The target is a type II toxin-antitoxin system RelE/ParE family toxin from Lactococcus.

Target sequence: MNNVRLSTKAARDLERLRDFLYYQTRSRQVLRKFDREFENAKDSISKNPSGYPLLEHNKKIRKKYQWKYWYFFIDYSDEVVIQRIFHESENWLNNLE

Starting minibinder: QTEDEKDKRLLEIFKNNPEARKKIMKKVAEKVKNSPSTKEIMKALEDGDEDFFEEDEDGDFGDAFVYLALAFAEKGKTRDDLYKIVLAENKKSQ

Modelled complex:
């Protein structure tokens, strides 16, 4: 098991995505689903960070799809850091750099 | 009546009456046709995925309600619109 944390930008992404999801749906059940899937994504990354594909244009960053969202992370020697989180419909390639 | 109480009522309808559930979901899918979240609902129905409709240990709705809420939001409809449709169809099936 690897320690997983959020970068400052990923923490902002998480709050932005939760806020939009609530305003769009007005559903606490949808928010709880999002939160559970976020924890599932962290757990999966923690168990096997090397099992996820590297980005073509930045070979340090890996990507994981989990329930409508992409999680972009770097596997450092002593921890894993989620760098950004985007909804699958966002133009994330232009915003990773 | 709170939004959480309405949501629990919807889950009870879906849990307790599989045939009414199927008819309700078909009617709702027509109202929100072509939304990405509606496609997930229809696939679960076609596959017979009962876990899609089950409540978890925390009393949360299964994925069915999550995808319905998303489908209605994607089409600019409200949670109250969904609730009214489900209650009306449930009465017809009793």
């Amino acid at each position: 098991m690897n320690n997983v944390r959020l970068s400052t930008k990923a923490a902002r992404d998480l709050e932005r995505l939760r806020d939009f999801l609530y305003y769009q749906t007005r559903s606490r059940q949808v928010l709880r689903k999002f939160d559970r899937e976020f924890e599932n994504a962290k757990d999966s990354i923690s168990k096997n960070p090397s099992g996820y594909p590297l980005l073509e244009h930045n070979k340090k960053i890996r990507k994981k799809y989990q329930w409508k969202y992409w999680y972009f992370f770097i596997d450092y020697s002593d921890e894993v850091v989620i760098q950004r989180i985007f909804h699958e419909s966002e133009n994330w390639l232009n915003n990773l750099e | 009546q709170t939004e959480d109480e309405k949501d629990k009522r919807l889950l009870e309808i879906f849990k307790n009456n599989p045939e009414a559930r199927k008819k309700i979901m078909k009617k709702v899918a027509e109202k929100v046709k072509n939304s990405p979240s509606t496609k997930e609902i229809m696939k679960a129905l076609e596959d017979g995925d009962e876990d899609f409709f089950e409540e978890d240990e925390d009393g949360d709705f299964g994925d069915a309600f999550v995808y319905l809420a998303l489908a209605f939001a994607e089409k600019g409809k409200t949670r109250d619109d969904l609730y009214k449709i489900v209650l009306a169809e449930n009465k017809k099936s009793q």

All structures and effects on binding here are computed predictions, not measurements.

## Y67->W

Binder Y67, on helix 4, hydrogen-bonds to target W67. Compared with the starting design, Y67->W produces looser predicted binding. The mutant cannot be placed reliably, but the larger ring, lacking a hydroxyl, probably fails to reproduce that bond.

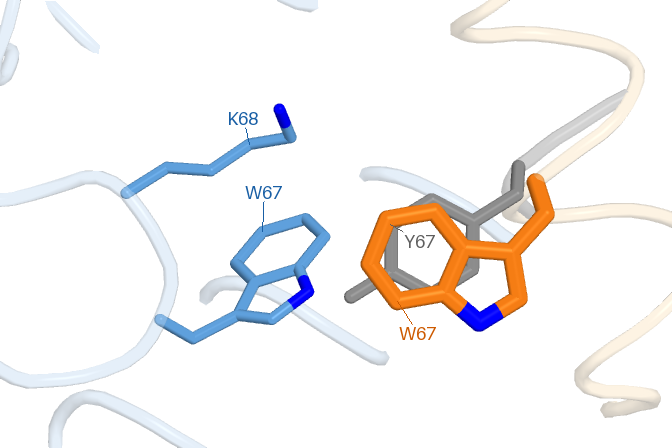
Y67->W beside target W67 and K68, with the old side chain gray, the new one orange and target residues blue. The close-ups each come from a single predicted structure, whose polar contacts are dashed; some don't hold up in repeat predictions, and the text doesn't count them.

## D63->K/L70->Y

On helix 4, D63 forms a salt bridge with target K33, and L70 rests against target W67. The prediction for D63->K/L70->Y is a large impairment. No dependable complex emerges; charge repulsion from K33, crowding by the tyrosine, or both could be responsible.

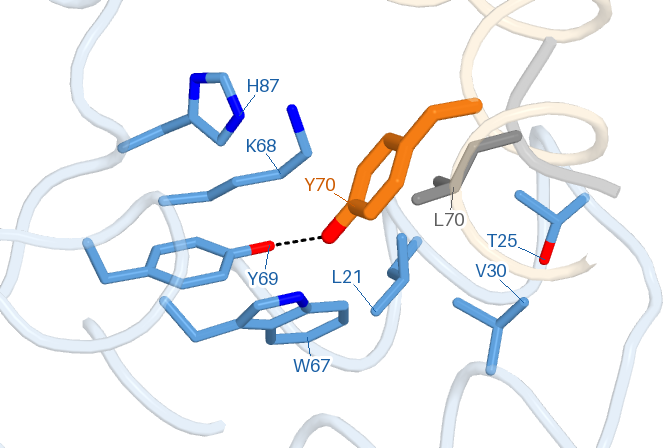
L70->Y among target L21, T25, V30, W67, K68, Y69 and H87.

## V66->E

V66, also on helix 4, nestles against target V30, K33 and W67. Swapping in V66->E is expected to leave a far weaker binder. Its placement is uncertain, but burying a carboxylate in this largely nonpolar patch probably costs more than the nearby lysine repays.

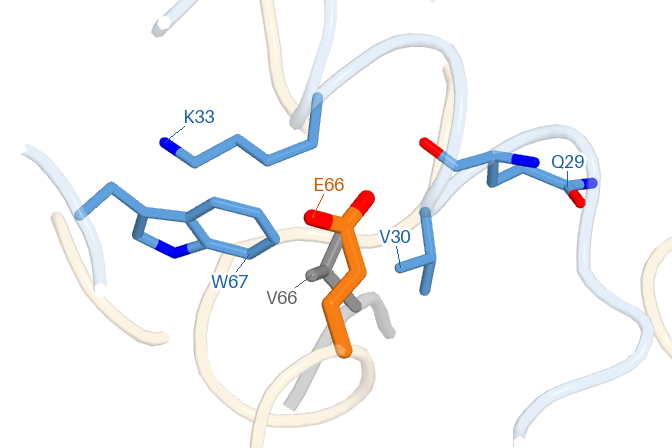
V66->E with target Q29, V30, K33 and W67.

## F65->S/V66->D

Binder F65 leans on target Q29, beside the patch that V66 covers. With F65->S/V66->D, the complex is predicted to form much less readily. Again the geometry is unresolved. Both mutations remove hydrophobic surface, a likely cost that cannot be divided between them.

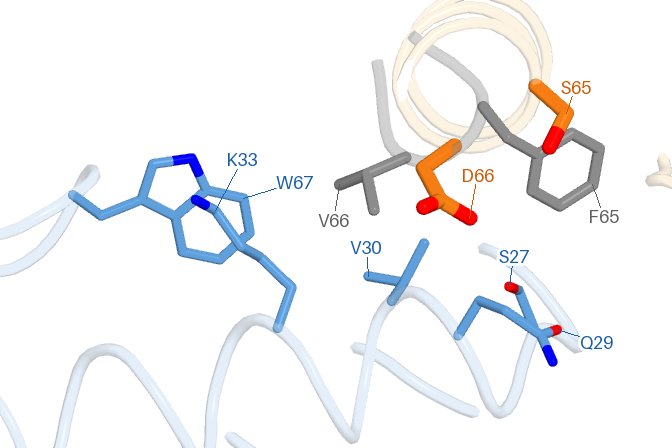
F65->S/V66->D laid onto the earlier design's pose, with target S27, Q29, V30, K33 and W67.

## E3->D/D7->E

On helix 1, E3 has no stable partner, while D7 touches target Q29. Against the starting design, E3->D/D7->E produces far tighter predicted binding, and both mutations are carried forward.

D3 now meets target R26. E7 lies against target S27 and Q29, hydrogen-bonding to S27 and the backbone of R28 and Q29. Binder D4 gains a hydrogen bond to target Y22, and binder L11 and D60 reach Q29 as F61 withdraws. Glutamate's extra methylene plausibly lets it cap the exposed amides at the start of a target helix, though this pair does not isolate its contribution.

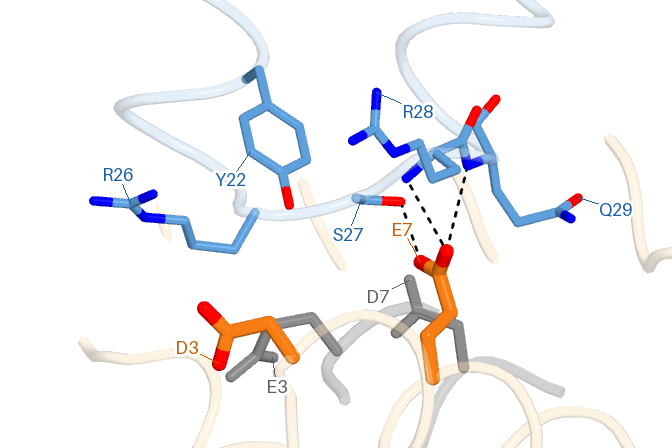
E3->D/D7->E with target Y22, R26, S27, R28 and Q29, the old binder laid onto the new pose.

## D4->E/E7->D

Binder D4 bonds to target Y22 and R28, while E7 holds target S27 through Q29. For D4->E/E7->D, the computed outcome is a large impairment. E4 keeps the R28 salt bridge but loses Y22, D7 only hydrogen-bonds to Q29, and binder D3 and L11 lose contacts. The charges are unchanged, so side-chain reach probably matters.

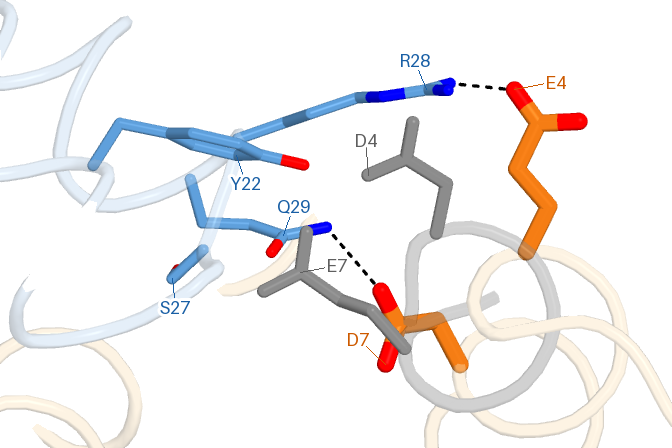
D4->E/E7->D with target Y22, S27, R28 and Q29.

## F61->R/L70->S

Binder loop residue F61 grazes target Q29, and L70 covers target V30, W67 and K68. Swapping in F61->R/L70->S is predicted to weaken the binder greatly. R61 finds no lasting partner, S70 only brushes V30, and binder D4, D56 and D60 each lose a contact. Lost hydrophobic packing may contribute, despite a new salt bridge from binder E74 to K68.

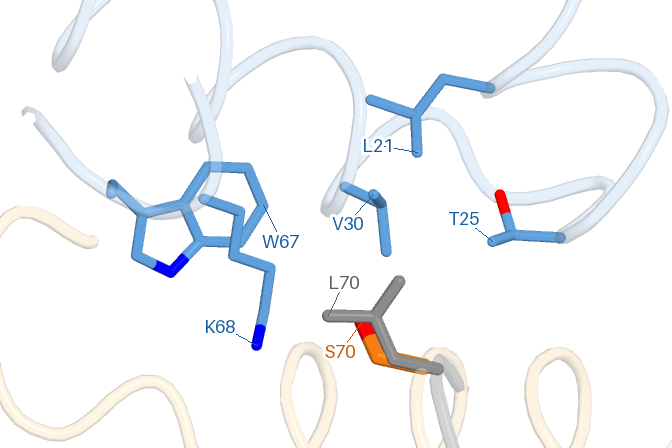
L70->S among target L21, T25, V30, W67 and K68.

## F61->A

Here binder F61, with its glancing contact to target Q29, changes alone. After F61->A, the complex is expected to form about as readily, and the mutation is not kept. A61 touches Q29, and both it and binder G59 make backbone hydrogen bonds to that residue, while binder D56, D60 and V66 lose contacts. The ring appears dispensable.

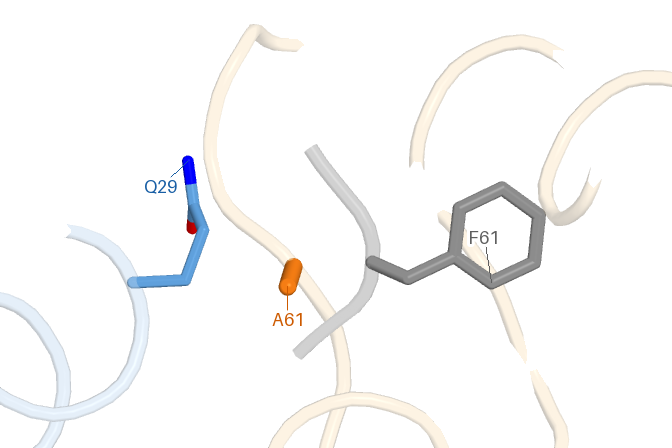
F61->A beside target Q29.

## R79->M

R79, on helix 5, hydrogen-bonds to the backbone of target T25 and lies along target R26 and S27. R79->M produces tighter predicted binding and joins the best design so far. Methionine gives up the hydrogen bond but keeps both packing contacts, probably benefiting from having no charge to desolvate or to repel R26.

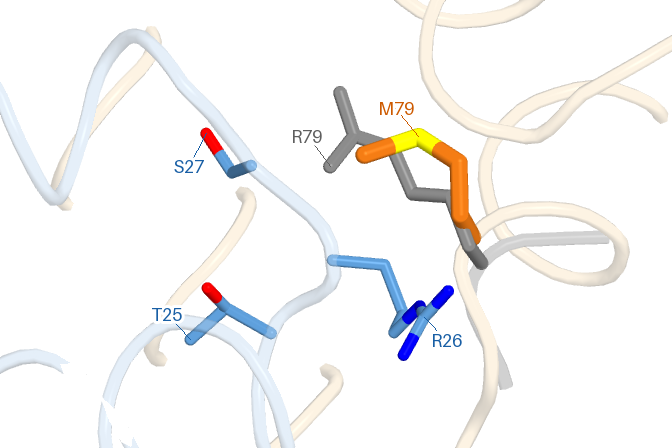
R79->M with target T25, R26 and S27.

## L70->A

Binder L70 now sits against target V30 and W67. The prediction for L70->A is an impairment. Alanine scarcely reaches V30, and binder D60 leaves target Q29. Binder E74 again pairs with target K68, apparently too little to replace leucine's nonpolar surface.

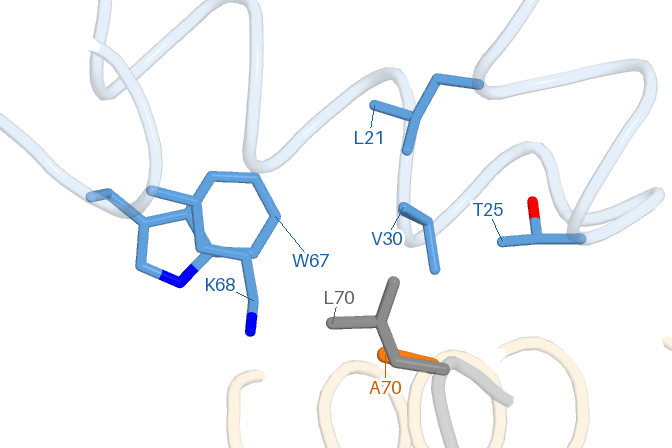
L70->A among target L21, T25, V30, W67 and K68.

## E7->P

Binder E7 hydrogen-bonds to target S27 and the backbone of R28 and Q29. Swapping in E7->P is expected to leave a much weaker binder. Proline makes no consistent contact, and binder D3, D4 and L11 each lose one. Besides removing the carboxylate, it may distort helix 1.

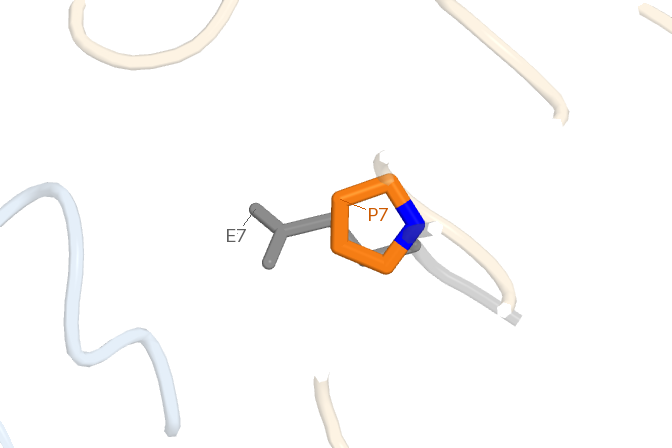
E7->P, the old binder laid onto the new pose, with no target residue close enough to draw.

## L11->T/S35->P

L11, on helix 1, touches target Q29; binder loop residue S35 has no regular target contact. With L11->T/S35->P, the complex is predicted to form far less readily. T11 hydrogen-bonds to Q29, but binder V66 and L70 lose their contacts with target Q29 and V30, respectively. Either reduced packing at position 11 or a loop strained by proline could explain this.

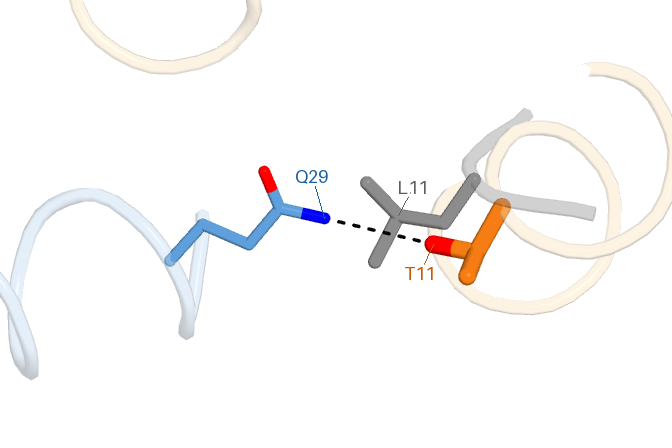
L11->T beside target Q29.

## M79->E

Binder M79 lies along target R26 and S27. Compared with the best design so far, M79->E produces far looser predicted binding. E79 hydrogen-bonds to S27 and, backbone to backbone, to target T25. New salt bridges appear elsewhere, but helix 1 loses contacts to target Y22, R26 and S27. The new carboxylate may compete with binder E7 for S27.

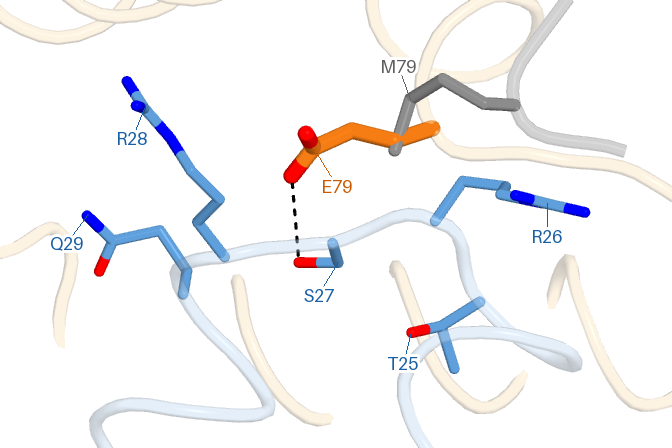
M79->E with target T25, R26, S27, R28 and Q29.

## M79->H

This mutant replaces the same methionine against target R26 and S27. For M79->H, the computed result is an impairment. Histidine touches R26 and hydrogen-bonds to its backbone, but leaves S27. Flexible nonpolar packing seems worth more here than a hydrogen bond.

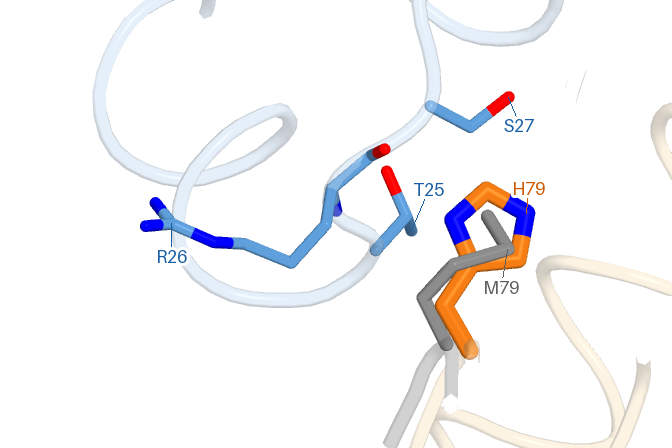
M79->H with target T25, R26 and S27.

## K43->E/D47->N

Neither K43 nor D47, on binder helix 3, steadily touches the target. Swapping in K43->E/D47->N leaves predicted binding about equal, and the pair is not kept. Binder D60 trades target Q29 for a salt bridge with target R36. The new side chains remain off the interface, which probably explains the indifference.

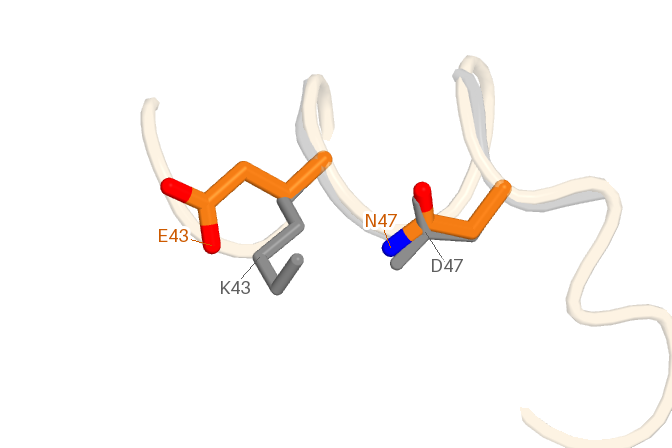
K43->E/D47->N, with no target residue close enough to draw.

## D3->Y/A73->L

Binder D3 forms a salt bridge with target R26, and A73, on helix 4, fits against target Q24 and T25. After D3->Y/A73->L, the complex is expected to form much less readily. Y3 touches R26 without the charge pairing, and L73 keeps only Q24. The binder shifts, pulling its L70 off target V30 and its M79 off R26 and S27. Leucine may act as a wedge, though the lost salt bridge could also matter.

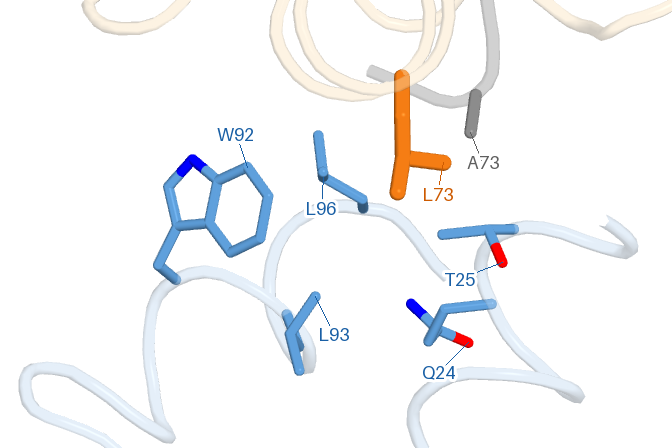
A73->L with target Q24, T25, W92, L93 and L96.

## D4->Y/Y67->F

Binder D4 engages target Y22 and R28, while Y67 hydrogen-bonds to target W67. D4->Y/Y67->F produces looser predicted binding than the best design so far. Y4 merely rests on R28, and F67 only skims target W67 and K68. Lost polar bonds at either site could account for the decline.

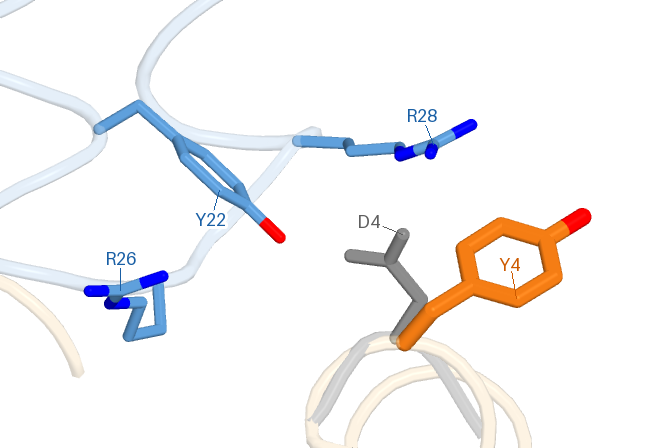
D4->Y with target Y22, R26 and R28.

## The resulting design

The best design overall carries E3->D/D7->E/R79->M. It is predicted to bind far better than the start, with a confidently modelled interface.

Final sequence: QTDDEKEKRLLEIFKNNPEARKKIMKKVAEKVKNSPSTKEIMKALEDGDEDFFEEDEDGDFGDAFVYLALAFAEKGKTMDDLYKIVLAENKKSQ

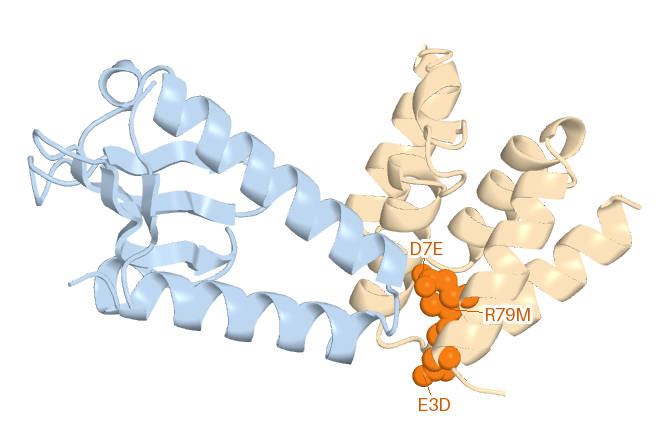
The whole final complex, target pale blue and binder pale orange, with side chains that differ from the start as orange spheres.

The predictions favor acidic side chains of particular lengths on binder helix 1: aspartate at 3 for target R26, aspartate at 4 for target Y22 and R28, and glutamate at 7 for target S27 and the backbone that follows. Binder D60 and D63 pair with target R32 and K33, while L11 and F65 lie against target Q29. Most of these preferences rest on paired mutations or modelled contacts alone.

On helix 4, they favor hydrophobic V66 and L70 against target V30 and W67, tyrosine at 67 for its hydrogen bond, and probably a small residue at 73. At binder position 79, methionine suits target R26 and S27 better than arginine, histidine or glutamate. Binder positions 43 and 47 appear tolerant, and 61 accepts alanine. The changes to avoid are a carboxylate at 66 or 79, a shortened side chain at 70, and proline at 7.